A phenylalanine set in a helix, with several binder side chains gathered around it, was the landmark of the site on the target, the acyl-coenzyme A thioesterase PaaI from Crocinitomicaceae. All structures and outcomes here came from a structural model and should be read as plausible predictions that no experiment has checked.

Target sequence: MQPVKEISKAKMQRMLWMLGIFKIPLLAFCRPKLVSISEKEVTIGIHLRRRTRNHLGSMYFGALSVGADVSGGILAFYFAERYGLKISFAFKSFEAQFHKRAETDVTFHCTEGDKIKDLVMKAKDLGERQNEKVEIFAKDKSGTIVASFLLELSVKVK

Starting 63-residue minibinder: GLSKREVLALLLLLADIISESDDPEEIKEVDRIAKELASAYEGASFDYDPDTGEVSIRVEFDN

Predicted complex (target, then binder):
């Protein structure tokens, strides 16, 4: 199946804002920023601010988990929009390893765009809900991986 | 009972408490509480590695 349209970063950022404003207040509270997005990968940023920082100056694990959720999920909607599909999306499972305290701004990296594209297309082709696990890595400003996530995406095409 | 999203939120909170603590007895007690919470729900787990300080959390959202 050929893509229907190219999708701008600005459109995906607006989708993220609308989701945070109307559906997921914790997402809005953490203010995740879309740094970059392509067919292959996405990078989401969360600033270490008073709203995301504990009393010792580290980012809350809940804020890190928001960054992971956005990073793992946004590519499914990117492909849905690009191919003119409407999808039902949920997480089936969440797995996290917190390695180090995050004492700077954090970026969240998902480089499994091919896997997520295949997930969405398989859901379309089979007409059934499909699941896939994807890796996300949270990095501090020095490039150190402070947390690792394995998120199981669940997608059905409407 | 709690939903699995609520279980995850509580496990993340308990992990933050461990991460912020310098009291070995507090860490031990919070680890115990987190493991107990996770064990009450199928598909949930909590692990704290005292040698590395790493916390691992897993939650399945479907029953």
């Amino acid at each position: 199946m050929q893509p229907v349209k190219e999708i701008s970063k600005a459109k995906m950022q607006r989708m993220l804002w609308m989701l945070g404003i109307f559906k997921i207040p914790l997402l809005a509270f953490c203010r995740p920023k879309l740094v970059s997005i392509s067919e292959k990968e996405v990078t989401i940023g969360i600033h270490l601010r008073r709203r995301t920082r504990n009393h010792l100056g580290s980012m809350y694990f809940g804020a890190l988990s928001v960054g992971a959720d956005v990073s793992g999920g946004i590519l499914a909607f990117y492909f849905a929009e690009r191919y003119g599909l409407k999808i039902s999306f949920a997480f089936k499972s969440f797995e996290a390893q917190f390695h180090k305290r995050a004492e700077t701004d954090v970026t969240f990296h998902c480089t499994e765009g091919d896997k997520i594209k295949d997930l969405v297309m398989k859901a379309k082709d089979l007409g059934e809900r499909q699941n896939e696990k994807v890796e996300i890595f949270a990095k501090d400003k020095s490039g150190t991986i402070v947390a690792s996530f394995l998120l199981e995406l669940s997608v059905k095409v409407k | 009972g709690l939903s699995k999203r609520e279980v995850l939120a509580l496990l993340l909170l308990l992990a933050d408490i461990i991460s912020e603590s310098d009291d070995p007895e507090e860490i031990k007690e919070v680890d115990r509480i987190a493991k107990e919470l996770a064990s009450a729900y199928e598909g949930a787990s909590f692990d704290y590695d005292p040698d590395t300080g790493e916390v691992s959390i897993r939650v399945e959202f479907d029953n």

The binder's first helix lay against that residue, target Phe61, and a nearby loop, while its second strand paired with the target strand running from Lys92 to Phe98. The binder had a Phe61 of its own, in that second strand. Every swap below was made in the binder, and each mutant was compared with the reference, meaning the best design up to that point.

## Mutant 1: S56M

Binder Ser56, in the pairing strand, only grazed target Ala96 and Gln97. With methionine there, predicted binding was essentially unchanged, and the reference stayed. The longer side chain lay against target Glu95 and Gln97, and binder Glu54 gained a hydrogen bond to Gln97. Covering such polar, probably exposed residues seemed to be worth little.

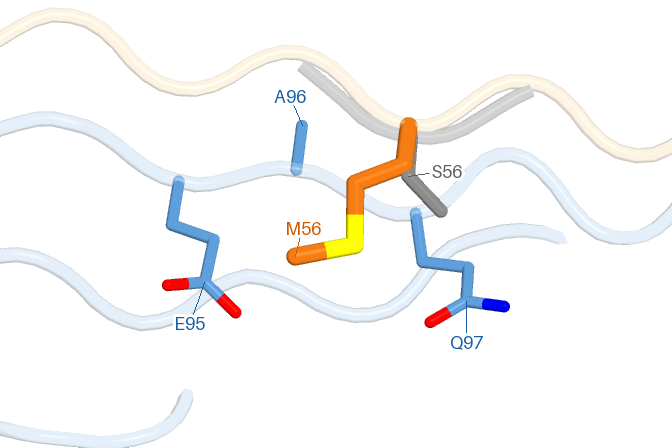
S56M beside target Glu95, Ala96 and Gln97, with the old side chain in gray, the new one in orange and target residues in blue. In every panel, a dashed line is a polar contact in that particular model; some don't hold up in repeat predictions, and the text doesn't count them.

## Mutant 2: V55W

Binder Val55 rested on target Phe98 and was hydrogen-bonded to it through the backbone. The tryptophan mutant ranked lower. It kept the backbone bond and reached target Phe61 as well, while binder Glu20 gained a hydrogen bond to the backbone of target His55. The indole may have been too bulky to sit comfortably between the two phenylalanines.

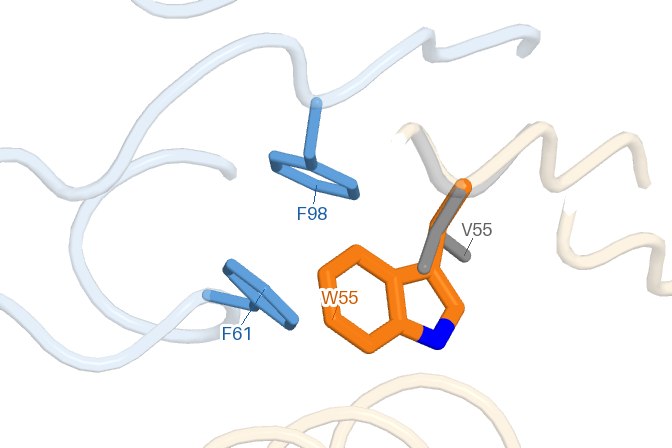
V55W with target Phe61 and Phe98.

## Mutant 3: E20M+V55I

Glu20, in the binder helix, lay along target Asn54, His55 and Leu56 and hydrogen-bonded to the first two, while binder Val55 sat on target Phe98. Predicted binding was improved, and this mutant became the reference. Met20 covered the same loop without the hydrogen bonds. Ile55 kept the strand pairing and touched both target Phe61 and Phe98, as tryptophan had, but with a compact, β-branched shape suited to a strand. Either swap, or both, could have supplied the gain.

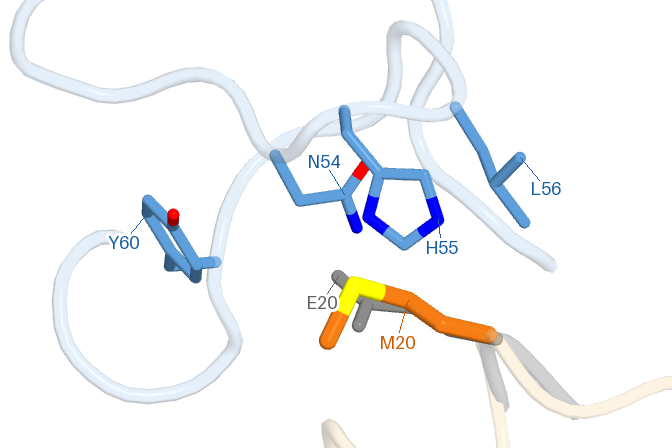
E20M with target Asn54, His55, Leu56 and Tyr60.

## Mutant 4: S56A

The slight contact of binder Ser56 with target Ala96 and Gln97 was the setting for a swap to alanine. The ranking hardly moved, so serine was retained. Ala56 brushed the same residues, which suggested that the hydroxyl contributed little.

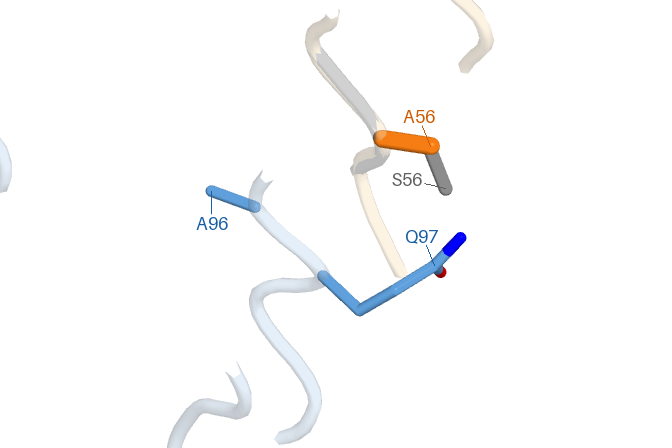
S56A next to target Ala96 and Gln97.

## Mutant 5: R5E+L12F

In the binder helix, Arg5 formed a salt bridge with target Asp69, and Leu12 nestled against target Phe61 and Phe98. Together the swaps reduced predicted binding. Glu5 made no lasting contact with the target, whereas Phe12 spread onto target Gly62, Ser65 and Phe94 in addition to leucine's partners. Reversing the charge near Asp69 or crowding the hydrophobic center could each have been responsible.

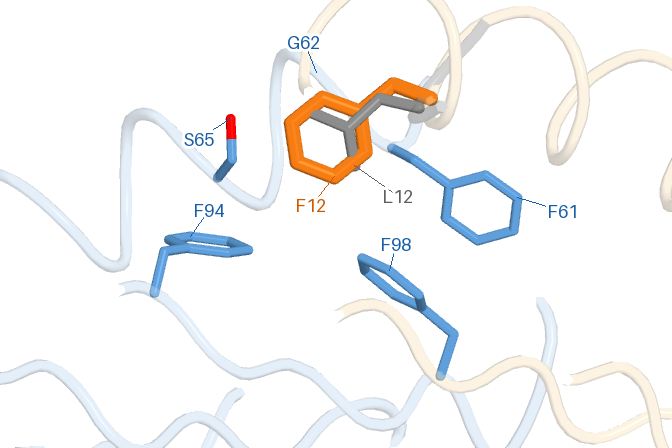
L12F among target Phe61, Gly62, Ser65, Phe94 and Phe98.

## Mutant 6: V59L+F61W

Binder Val59 paired through its backbone with target Phe94. Binder Phe61 did the same with target Lys92, and its ring lay along the stretch from Phe91 to Phe94. This mutant ranked below the reference. Both backbone pairings survived, but Trp61 no longer reached target Phe91, and a backbone hydrogen bond from binder Ser19 to target Arg101 was lost. A poorer fit of the larger ring, or leucine's weaker preference for strands, may explain the drop.

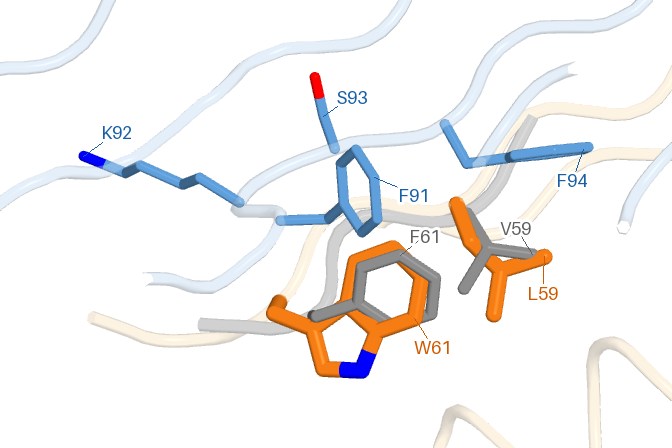
V59L+F61W along target Phe91, Lys92, Ser93 and Phe94.

## Mutant 7: I57P+V59I

Binder Ile57 and Val59 held the middle of the strand pairing, with backbone hydrogen bonds to target Ala96 and Phe94, respectively. Predicted binding was greatly reduced, and the model could not place the binder reliably. Proline lacks the amide hydrogen needed for regular pairing and tends to distort strands, making it the likelier cause, although the swaps were not separated.

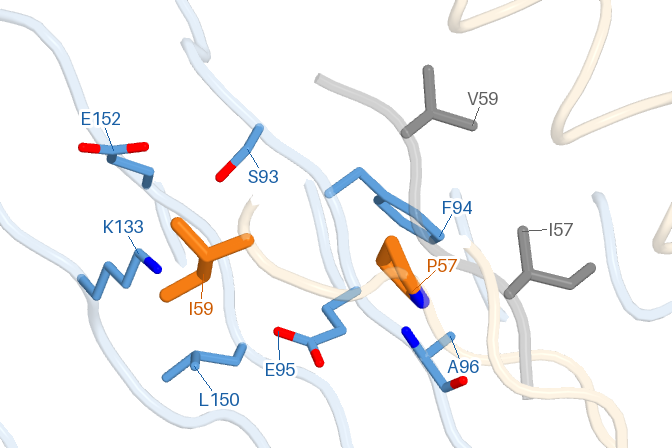
I57P+V59I laid onto the earlier design's pose, near target Ser93, Phe94, Glu95 and Ala96.

## Mutant 8: A15Y+G53N

Ala15 of the binder helix sat against target Phe61, and Gly53 of the binder strand just brushed target Phe98. The mutant ranked far lower. Tyr15 contacted both phenylalanines, while Asn53 remained as marginal as glycine. A large ring in place of a methyl group may have hindered the helix from seating on target Phe61, though a cost from losing the flexible glycine could not be excluded.

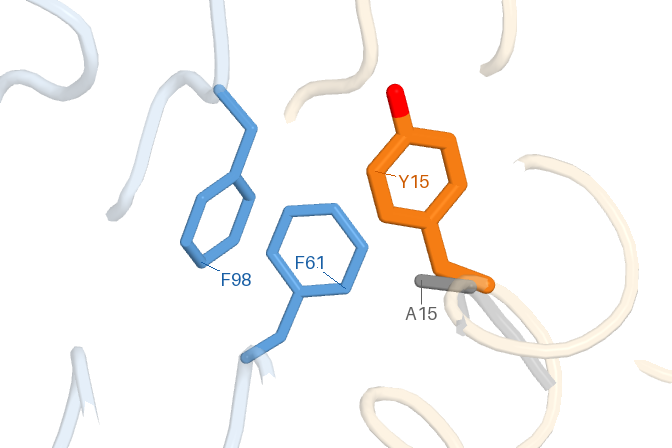
A15Y with target Phe61 and Phe98.

## Mutant 9: I57F

The contact made by binder Ile57 was its backbone bond to target Ala96. Phenylalanine here caused a large reduction in predicted binding. The bond persisted and the ring met target Phe94, Ala96 and Phe98. Binder Leu12 and Ser56 also gained contact with target Ser65 and Gln97, respectively, but the salt bridge from binder Arg5 to target Asp69 disappeared. These shifts suggested that the ring was accommodated only by disturbing its surroundings.

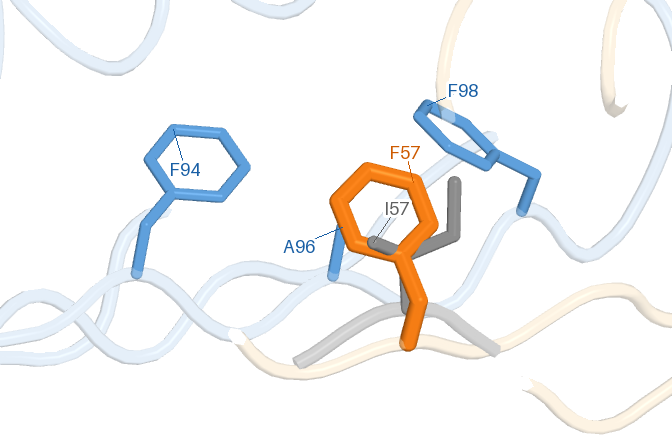
I57F facing target Phe94, Ala96 and Phe98.

## Mutant 10: I57K

Binder Ile57, the backbone partner of target Ala96, was next replaced by lysine. This mutant ranked far below the reference, and no dependable bound arrangement emerged. Lysine can pair its backbone normally, so the probable trouble was a charge directed into hydrophobic surroundings. Taken with the phenylalanine result, this pointed to a position needing a nonpolar side chain of moderate size.

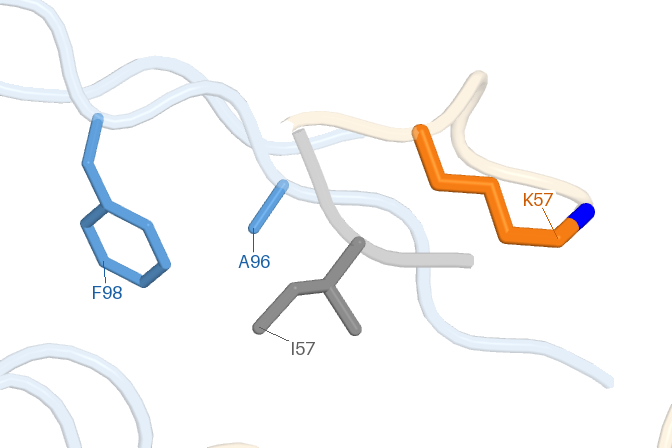
I57K laid onto the earlier design's pose, with target Ala96 and Phe98.

## Mutant 11: M20R

Binder Met20 lay across target Asn54, His55 and Leu56. Arginine left predicted binding about where it was, and methionine stayed. Arg20 kept contact with His55 and Leu56 but not Asn54. Its long aliphatic stem could presumably stand in for methionine, with the charged tip left in solvent.

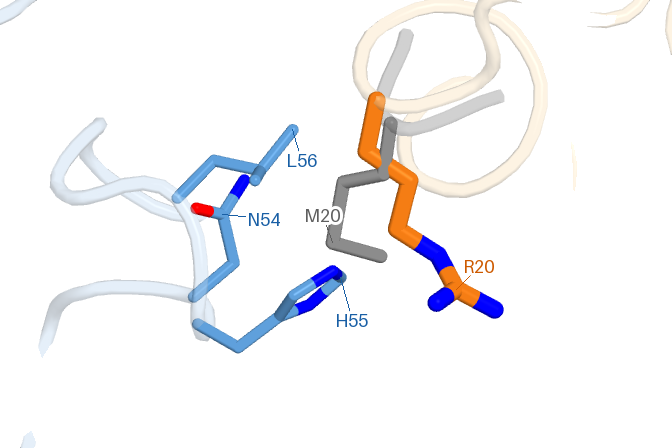
M20R at target Asn54, His55 and Leu56.

## Mutant 12: L13R

Leu13, in the binder helix, had no persistent contact with the target. The arginine mutant ranked higher and was adopted as the reference. Arg13 did not engage the target either, and the backbone hydrogen bond between binder Ser19 and target Arg101 was lost, so the contacts did not explain the gain. An effect on the binder's own surface or fold was possible.

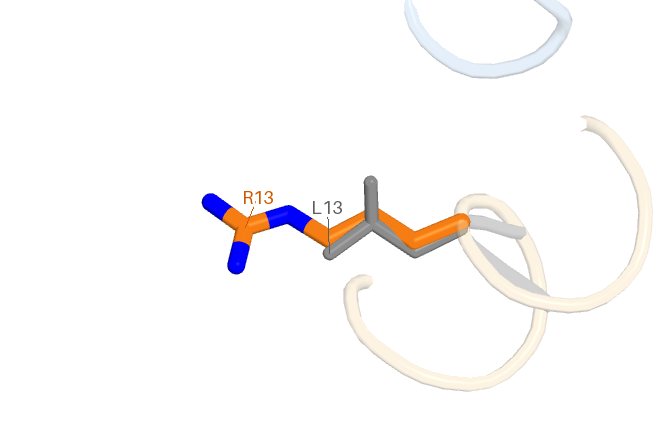
L13R, with no target residue close enough to be drawn.

## Mutant 13: D16E+S56T

Binder Asp16 touched target Tyr60 and Phe61 and hydrogen-bonded to the backbone of the latter, while binder Ser56 skimmed target Ala96 and Gln97. Predicted binding was effectively unchanged, and neither swap was kept. Glu16 preserved that hydrogen bond and added one to target Asn54, but gave up its packing against target Phe61. Thr56 stayed peripheral, and binder Ile55 lost its side-chain contact with target Phe98. The gains and losses may have cancelled.

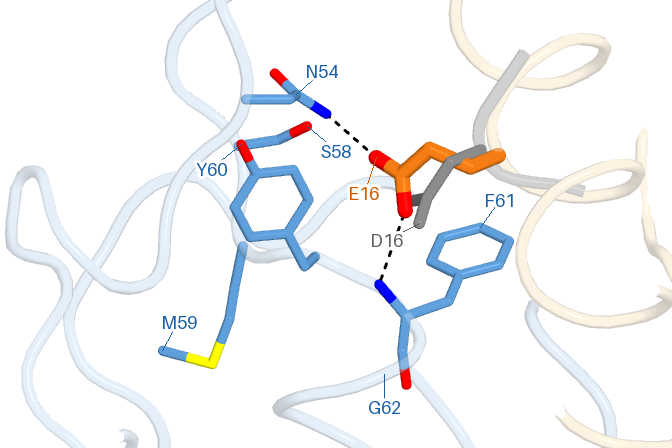
D16E near target Asn54, Tyr60, Phe61 and Gly62.

## Mutant 14: A15G

The methyl group of binder Ala15 pressed on target Phe61. Removing it improved predicted binding, and the glycine mutant took over as the reference. Gly15 made only faint contact with the ring. Binder Ser19 recovered its backbone hydrogen bond to target Arg101, and binder Arg5 lost its salt bridge to target Asp69. Glycine usually destabilizes helices, but here the extra room may have let the helix settle better around target Phe61, in keeping with the result for the mutant carrying Tyr15.

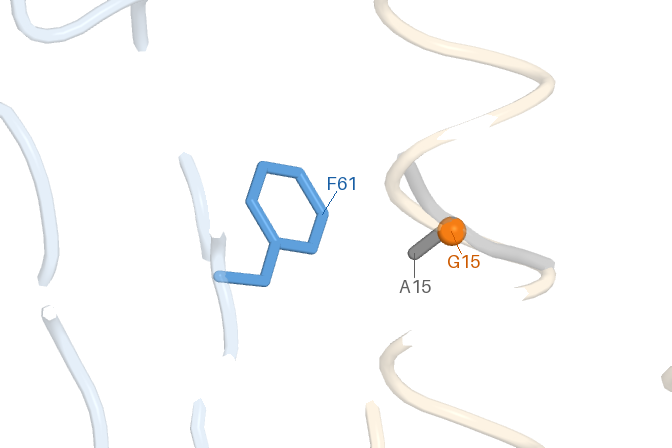
A15G opposite target Phe61.

## Mutant 15: G53L

Binder Gly53 was at the fringe of the interface, in glancing contact with target Phe98. The leucine mutant ranked about level with the reference and was not carried forward. Leu53 came no nearer to engaging the target. Tolerance of a side chain here made Tyr15 the more probable culprit in A15Y+G53N.

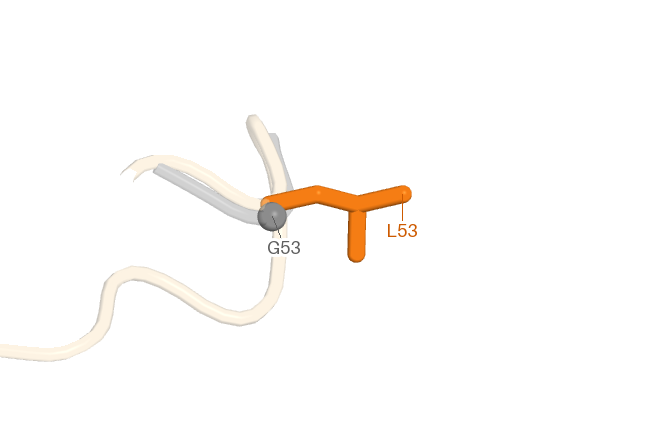
G53L, with no target residue near enough to be shown.

## Mutant 16: S19D+M20E

Binder Ser19 touched target Phe61 and made the backbone hydrogen bond to target Arg101, and binder Met20 covered target Asn54, His55 and Leu56. The acidic pair reduced predicted binding. Asp19 kept serine's contacts and added a salt bridge to Arg101, and binder Glu60 came against target Ser93, but Glu20 did not reach Leu56. That lost packing, or the cost of stripping water from adjacent carboxylates, may have outweighed the salt bridge.

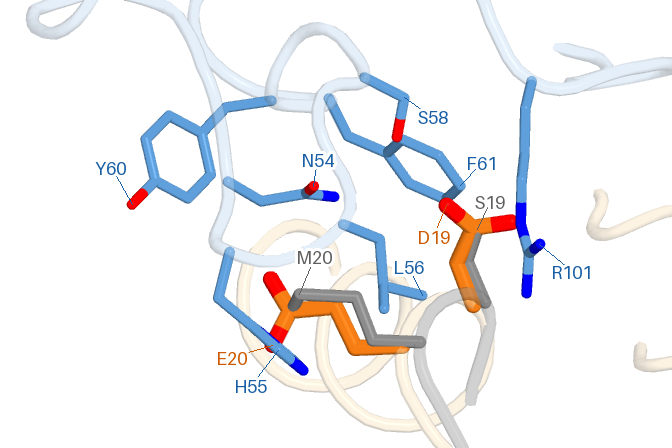
S19D+M20E with target Asn54, His55, Leu56, Phe61 and Arg101.

## Mutant 17: G15L+F61T

Binder Gly15 scarcely met target Phe61. Binder Phe61, by now touching target Ile21 as well as Phe91 through Phe94, was also backbone-paired with target Lys92. The mutant ranked much lower, and its position on the target was left uncertain. Leucine probably crowded a spot where less bulk had helped, and threonine removed a broad aromatic contact; either might have been enough.

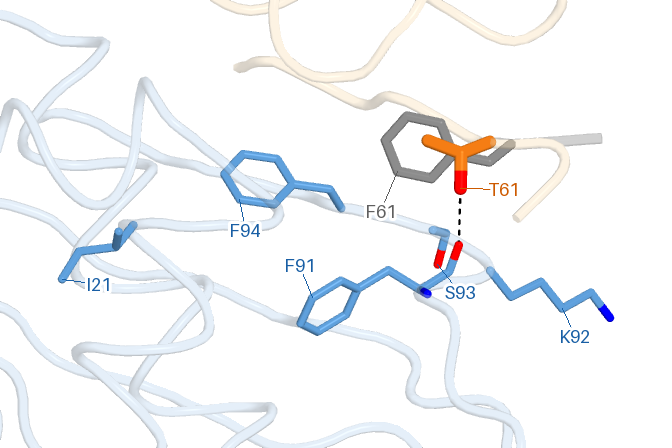
F61T with target Ile21, Phe91, Lys92, Ser93 and Phe94.

## Mutant 18: R58F+F61H

Binder Arg58 lay against target Glu95 and formed a salt bridge with it, though close to the like charge of target Lys133. Binder Phe61 rested on target Ile21 and Phe91 through Phe94. Predicted binding was sharply reduced, with no trustworthy placement of the binder. Phenylalanine could not replace the salt bridge, and histidine was a smaller, more polar ring for a largely hydrophobic patch. Their separate costs remained unknown.

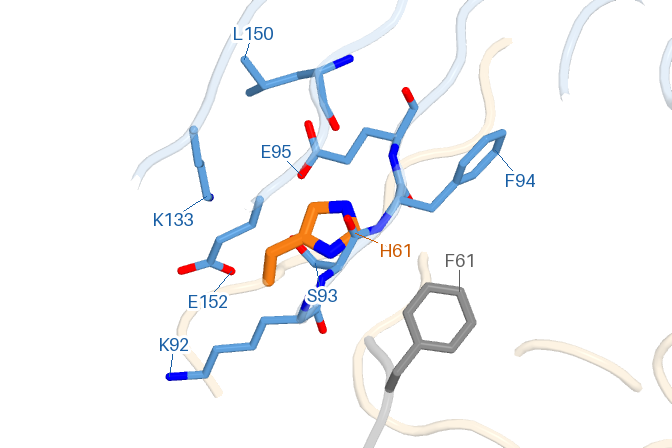
F61H laid onto the earlier design's pose, near target Lys92, Ser93, Phe94 and Glu95.

## Mutant 19: L8M

Leu8 of the binder helix touched target Phe22 and Phe94. With methionine in its place, the design ranked lower. Met8 retained Phe94 but lost Phe22, suggesting that branched leucine bridged the two rings better than a slender, flexible chain.

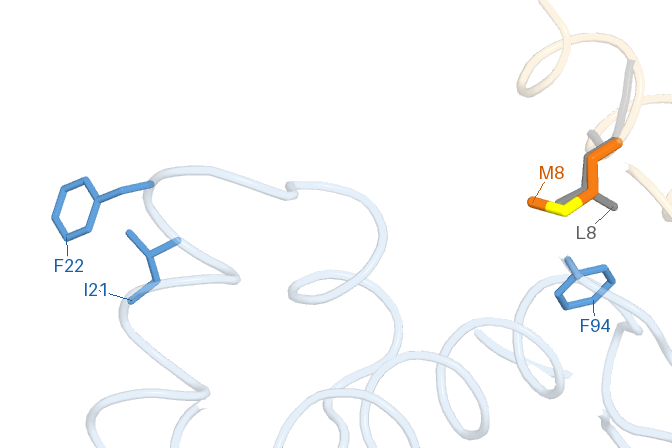
L8M with target Ile21, Phe22 and Phe94.

## The final design

The best design was mutant 14, which carried L13R+A15G+E20M+V55I. It ranked far higher than the start, and its interface was predicted with confidence.

Final sequence: GLSKREVLALLLRLGDIISMSDDPEEIKEVDRIAKELASAYEGASFDYDPDTGEISIRVEFDN

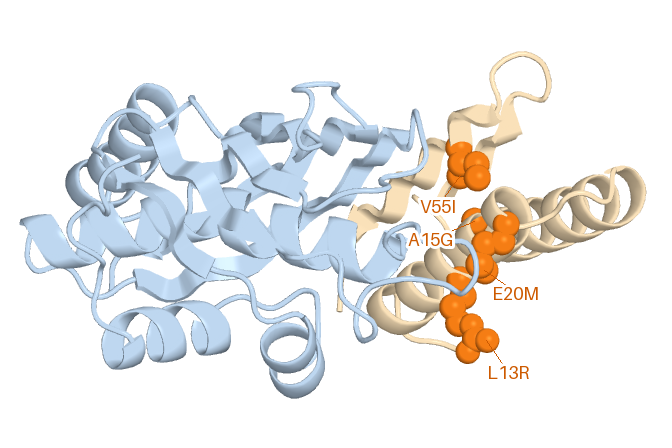
The whole final complex, with the target in pale blue, the binder in pale orange and side chains that differ from the start as orange spheres.

The predictions favored a binder strand paired through positions 55, 57, 59 and 61 with target Phe98, Ala96, Phe94 and Lys92. Isoleucine suited 55 and 57, whereas aromatics at either, and lysine at 57, were disfavored, as was the mutant with proline in this strand. Valine at 59 and phenylalanine at 61 were best left alone, although both were changed only in combination. Binder Glu54 and Arg58 supplied polar partners for target His99 and Glu95, while positions 53 and 56 offered little to gain.

On the binder helix, the predictions favored leucines at 8 and 12 against the target's phenylalanines, glycine at 15 opposite target Phe61, and an acid at 16 bonded to that residue's backbone. Methionine or arginine served at 20 along the target's Asn54 to Leu56 loop, and an acidic pair at 19 and 20 was disfavored. Arginine was preferred to leucine at 13, away from the target. Binder Arg5 ended against target Gly20 and Ile21, so its original salt bridge appeared dispensable. Above all, the predictions argued against forcing bulk or charge into the phenylalanine-rich center, where side chains that touched more of the target often ranked lower.